The target is a eukaryotic cysteine protease inhibitor, or possibly one domain of it, and the binder is a nanobody.

Target sequence: MSRPGGLGNARPADDEVNLLVAGVKADLENKAGRTFADLKPVSYATQVVAGINYFVKIAVAEGEYIHARIYRDLQRNVSVHSVQTGKSETDELEYF

Starting nanobody: EVQLVESGGGLVQAGGSLRLSCVASGITDSLEFMAWYRQPPGNERDWVATIYEDRTAYADSVKGRFTVSRDNAKNTLYLQMNSLEPEDTATYYCWDFERRIWGQGTLVTVSS

The site centres on the target's hydrophobic Val48, Val49, Ala50, Ile52 and Leu74, bordered by polar residues such as Arg11, Thr46, Arg72 and Arg76. Numbering runs sequentially along each chain and follows no antibody scheme. All structures and outcomes come from computational prediction, and none has been confirmed by experiment.

## Variant 1: Glu98Asn

Glu98, in the nanobody's CDR3, hydrogen-bonds through its backbone to target Arg76. With asparagine here, the variant scores below the start, which remains the working design. The complex cannot be modelled reliably, so contacts offer no explanation.

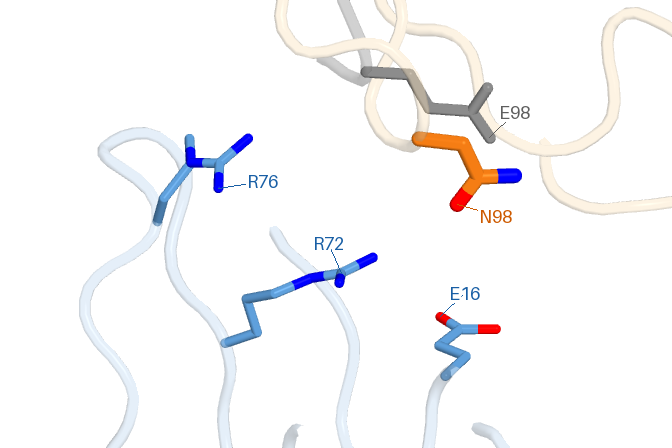
Glu98Asn, with the old side chain in gray, the new one in orange, and target Glu16, Arg72 and Arg76 in blue. Throughout, dashed lines are the polar contacts of just the one model drawn; the text counts only contacts that most of the models share.

## Variant 2: Arg55Gln and Thr56Trp

In CDR2, Arg55 lies against target Gly8 and Val48 and hydrogen-bonds to the Thr46 backbone, while Thr56 only grazes target Gly5 and Val48. The modelled interface improves, and both edits enter the working design.

Gln55 stays against target Val48 and hydrogen-bonds to its backbone and to Thr46. Trp56 remains marginal. A shorter, neutral amide may suit this strand better, though the variant does not separate the two edits.

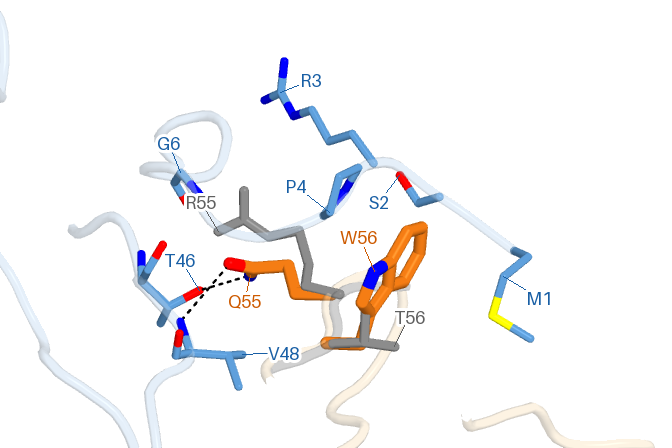
Arg55Gln and Thr56Trp, with target Thr46, Val48 and several N-terminal residues.

## Variant 3: Asp54Arg

This edit reverses the charge of CDR2 Asp54, which has no persistent contact with the target. The variant scores about level with the working design and is set aside. Arg54 finds no lasting partner either, which probably explains the tolerance.

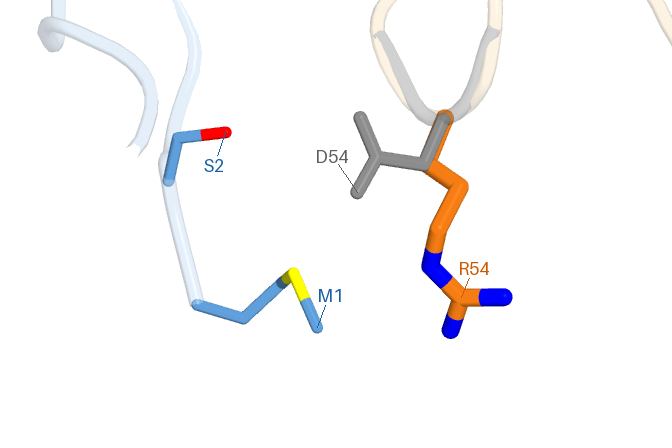
Asp54Arg, with target Met1 and Ser2.

## Variant 4: Glu53Ala and Asp54Gln

Two CDR2 acids become neutral: Glu53, which forms a salt bridge with target Arg11, and the unengaged Asp54. The modelled interface deteriorates, and neither edit is kept.

Neither new residue holds a contact. Binder Tyr52 gains hydrogen bonds to target Arg11 and Glu16, while Gln55 loses its bond to the target's Val48 backbone. Since position 54 tolerates arginine, the missing salt bridge is the likelier cause.

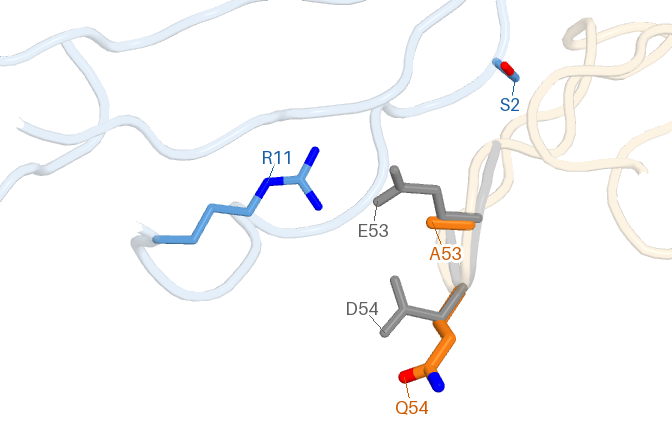
Glu53Ala and Asp54Gln, with target Ser2 and Arg11.

## Variant 5: Phe33Leu

Phe33 of CDR1 rests on target Ile52 and Leu74. The leucine variant scores below the working design and is dropped. Leu33 reaches the same residues, but a smaller, branched side chain may cover them less fully than a flat ring.

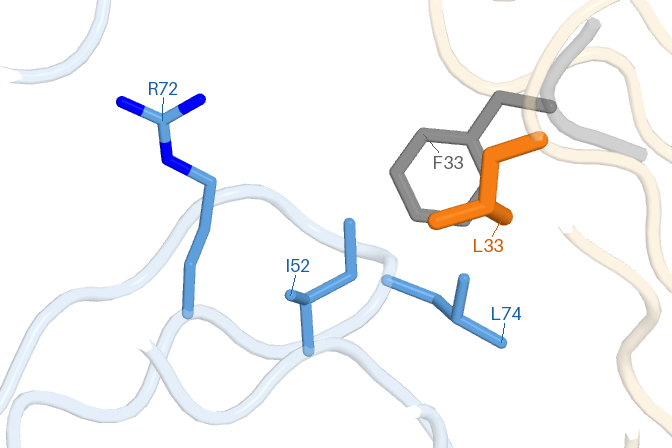
Phe33Leu, with target Ile52, Arg72 and Leu74.

## Variant 6: Gln55Arg and Phe97Arg

Gln55, hydrogen-bonded to target Thr46 and Val48, reverts to arginine. Arginine also replaces CDR3 Phe97, which sits against target Arg72, Leu74 and Arg76 and bonds to Arg76 through its own backbone. The modelled interface deteriorates sharply, so both edits are discarded.

No dependable binding geometry emerges. A positive charge between two target arginines is plausibly repelled, although the reversion may contribute.

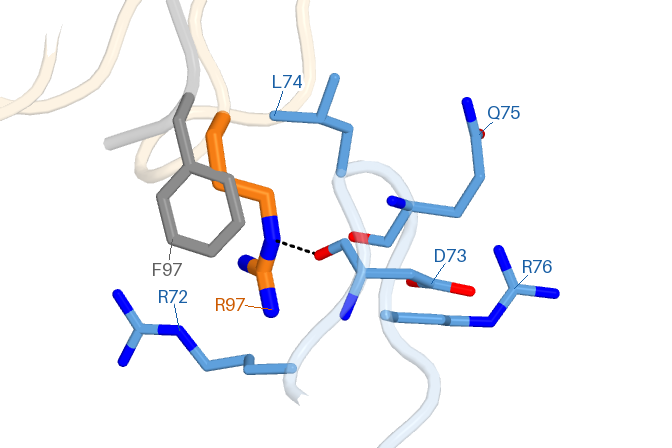
Phe97Arg, with target residues Arg72 through Arg76.

## Variant 7: Phe33Tyr

A hydroxyl is added to the CDR1 ring that covers target Ile52 and Leu74. This variant scores far above the working design and takes its place.

Tyr33 keeps the same partners, and binder Glu98 loses its backbone hydrogen bond to target Arg76. These contacts do not explain so large a gain. Together with the leucine result, it suggests a preference for a ring with a polar tip.

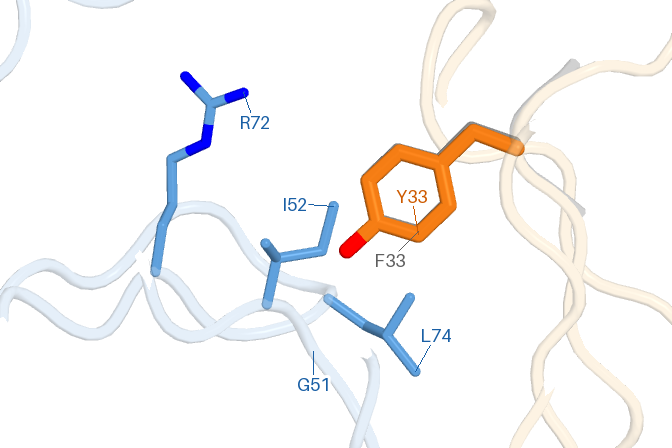
Phe33Tyr, with target Gly51, Ile52, Arg72 and Leu74.

## Variant 8: Trp56Thr and Phe97Leu

Trp56, which just brushes target Val48, returns to threonine, and leucine replaces the Phe97 ring lying on target Arg72, Leu74 and Arg76. The pair scores far below the working design and is not retained.

The prediction leaves the nanobody's placement uncertain. Phe97 is much more engaged than Trp56, so losing its ring is the stronger suspect, though neither edit is isolated.

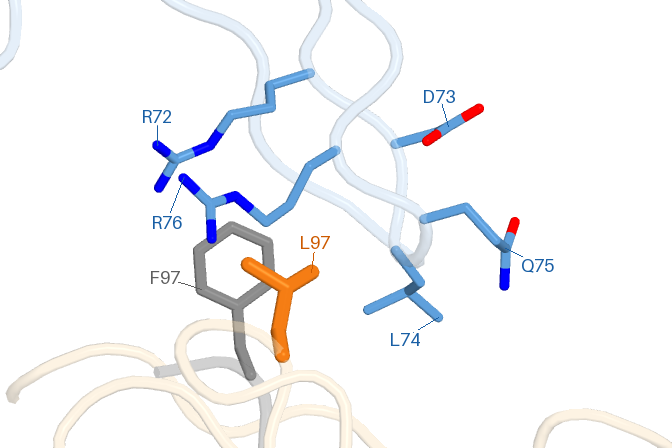
Phe97Leu, with target residues Arg72 through Arg76.

## Variant 9: Glu98Tyr

In the current working design, Glu98 forms a salt bridge with target Arg76. With tyrosine in its place, the modelled interface improves and the edit is carried forward.

Tyr98 leans on Glu16, in a target helix, and hydrogen-bonds to it. Tyrosine can donate a hydrogen bond to a carboxylate that glutamate would repel, and this new contact appears to outweigh the salt bridge.

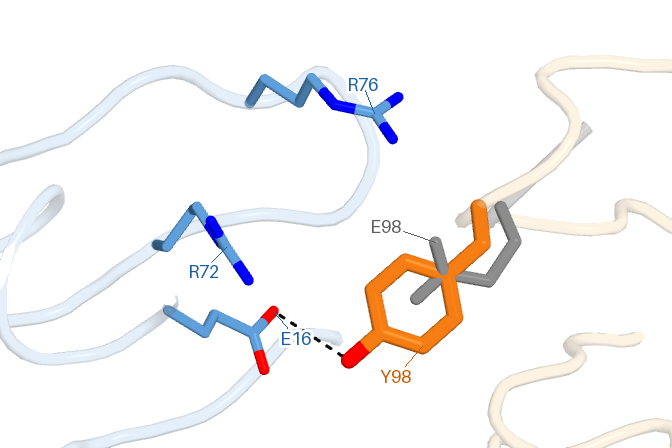
Glu98Tyr, with target Glu16, Arg72 and Arg76.

## Variant 10: Tyr52Phe

CDR2 Tyr52 spans target Thr46, Val48 and Ile52. Removing its hydroxyl leaves the modelled interface essentially unchanged, and the working design keeps tyrosine. Phe52 touches the same residues, suggesting that the ring does the work here.

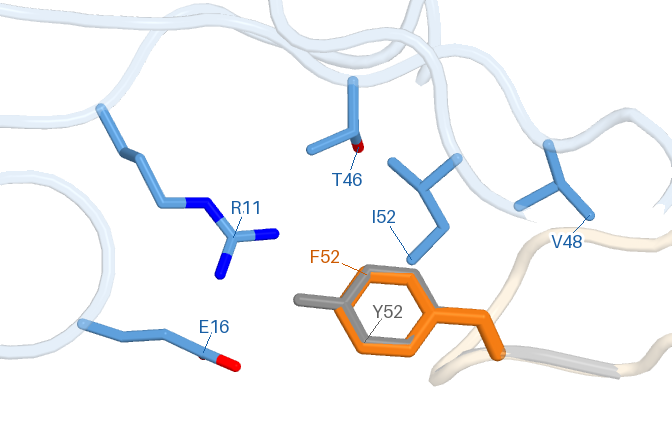
Tyr52Phe, with target Arg11, Glu16, Thr46, Val48 and Ile52.

## Variant 11: Thr50Pro

Thr50 of CDR2 nestles against target Val48 and hydrogen-bonds to the backbone of target Ala50. Proline scores far below threonine and is rejected. The model settles on no reliable complex. Proline lacks both a hydroxyl and a backbone NH, so it may remove the hydrogen bond and distort the local fold.

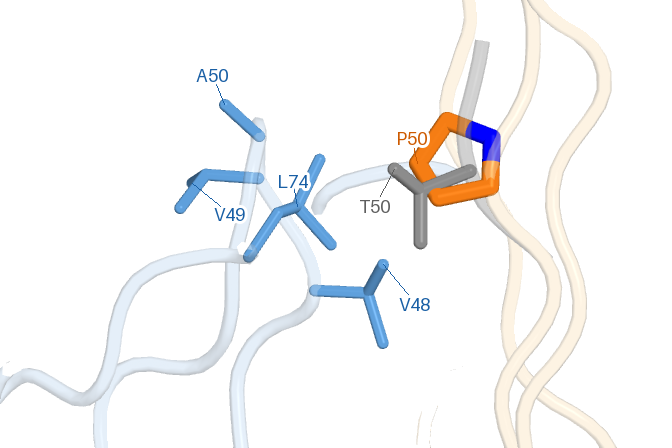
Thr50Pro, with target Val48, Val49, Ala50 and Leu74.

## Variant 12: Tyr98Lys

Lysine replaces the tyrosine that touches and hydrogen-bonds to target Glu16. The modelled interface deteriorates, and Tyr98 stays. Despite its complementary charge, Lys98 forms no salt bridge with Glu16, making only a backbone hydrogen bond to target Arg76. Lost ring contact and the target's nearby arginines may both count against it.

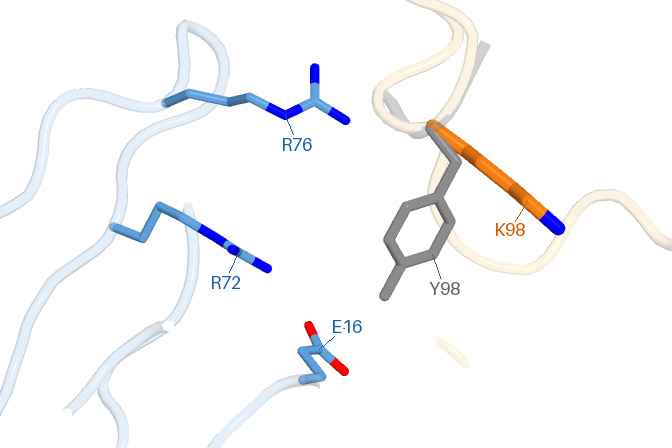
Tyr98Lys, with target Glu16, Arg72 and Arg76.

## Variant 13: Thr50Ser and Arg100Gln

Thr50, which contacts target Val48 and Ala50, loses its methyl group. CDR3 Arg100, which lies against target Arg76 despite their like charges, becomes neutral. The variant scores far below the working design, and both edits are dropped.

Ser50 only skims target Val48, Val49 and Leu74, without the Ala50 bond. Gln100 still touches target Arg76 and bonds to the Leu74 backbone. Binder Tyr33 gains contact with target Val48 and hydrogen bonds to the Val49 and Gly51 backbones. However, binder Ala35 and Trp95 lose their packing against Leu74, and Phe97 loses its backbone bond to Arg76. The added hydrogen bonds seem not to repay the looser packing, but either edit could be responsible.

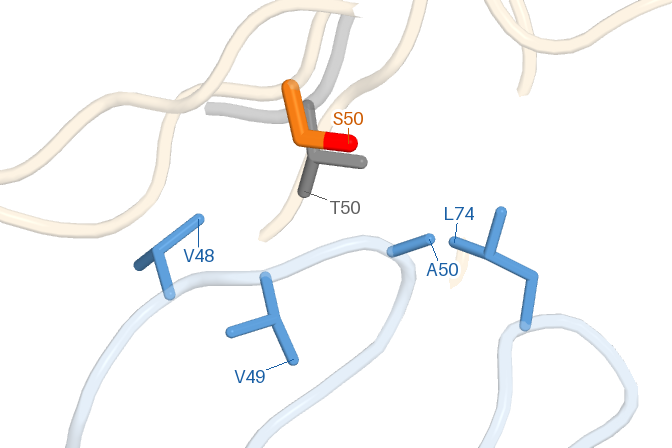
Thr50Ser, with target Val48, Val49, Ala50 and Leu74.

## Variant 14: Phe97Glu and Arg100Gln

Both original residues lie against target Arg76, and Phe97 also covers Arg72 and Leu74. The modelled interface deteriorates greatly, leaving the working design as it is.

Glu97 forms a salt bridge with target Arg76 and keeps the backbone bond and the Leu74 contact, but leaves Arg72. Gln100 again bonds to the Leu74 backbone, while binder Tyr98 trades target Glu16 for a backbone bond to Arg76. Charge pairing appears a poor substitute for the ring, although Arg100Gln, shared with the previous variant, may carry its own cost.

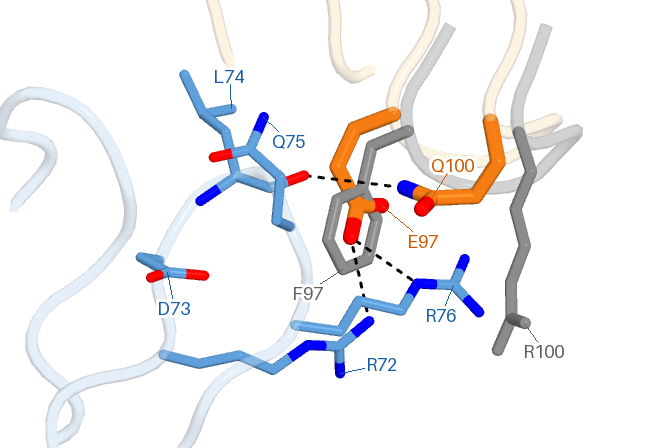
Phe97Glu and Arg100Gln, with target residues Arg72 through Arg76.

## Variant 15: Thr50Trp and Arg100Trp

Tryptophan replaces both Thr50, beside target Val48 and Ala50, and Arg100, beside target Arg76. Scoring far below the working design, the variant is discarded. Its predicted placement is unreliable. An indole may be too bulky for position 50, but the effect of Trp100 cannot be separated out.

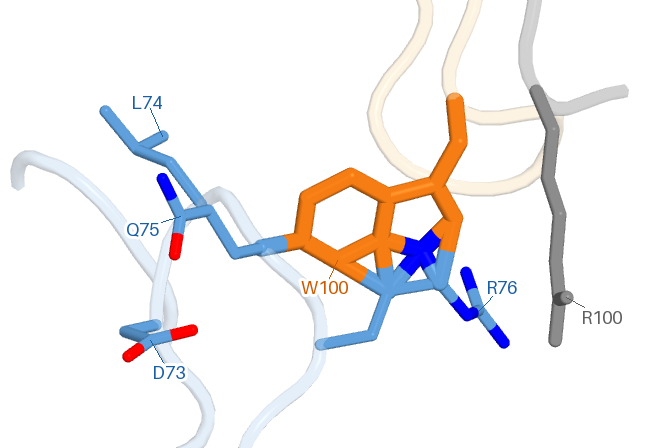
Arg100Trp, with target Asp73, Leu74, Gln75 and Arg76.

## Variant 16: Phe97Asp

Phe97 alone changes, putting a short acid where the ring meets target Arg72, Leu74 and Arg76. The modelled interface deteriorates severely, and phenylalanine is retained. There is no trustworthy complex to inspect, but the result fits the other replacements here: a broad aromatic face probably suits the leucine and flanking arginines better than an opposite charge does.

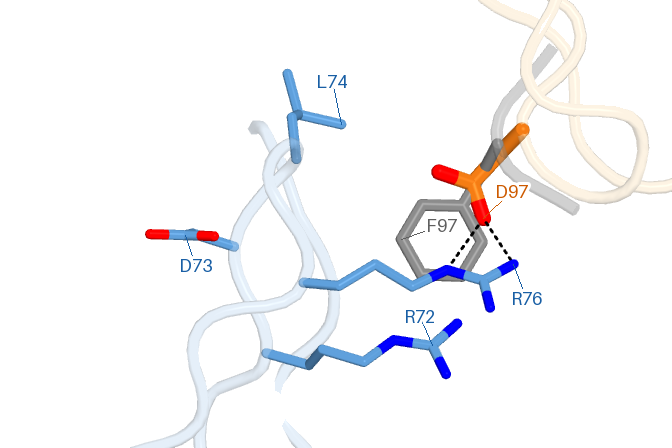
Phe97Asp, with target Arg72, Asp73, Leu74 and Arg76.

## The resulting design

The best design is variant 9, which carries Phe33Tyr, Arg55Gln, Thr56Trp and Glu98Tyr. It scores far above the start, and its interface is predicted with confidence.

Final nanobody: EVQLVESGGGLVQAGGSLRLSCVASGITDSLEYMAWYRQPPGNERDWVATIYEDQWAYADSVKGRFTVSRDNAKNTLYLQMNSLEPEDTATYYCWDFYRRIWGQGTLVTVSS

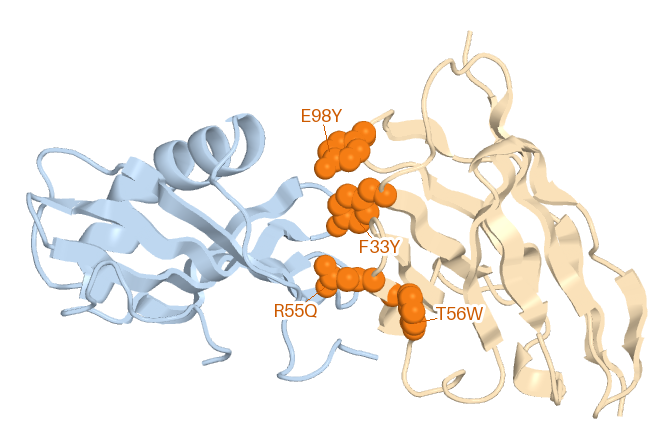
The final complex, with the target in pale blue, the binder in pale orange, and side chains that differ from the start as orange spheres.

## What the predictions favor

The predictions favor a largely aromatic binder surface over the target's hydrophobic patch. Binder Tyr33, Ala35, Tyr37, Trp95 and Phe97 surround target Leu74, while Trp47, Thr50, Tyr52 and Ala57 cover the target stretch from Val48 to Ala50. Among the residues tried, tyrosine is preferred at binder position 33, phenylalanine at 97 and threonine at 50. Either tyrosine or phenylalanine serves at 52.

Around this core, the favored polar pairs are binder Glu53 with target Arg11, Tyr98 with target Glu16, and Gln55 with target Thr46, though the gain from Gln55 is seen only together with Trp56. Binder position 54 tolerates a charge reversal.

The predictions argue against leucine at 33, proline at 50, non-aromatic residues at 97, and asparagine or lysine at 98. Serine or tryptophan at 50, alanine at 53 and replacements of Arg100 also fare poorly, but are tested only in paired edits. On this target, an extra salt bridge or hydrogen bond does not appear to make up for lost packing in the core.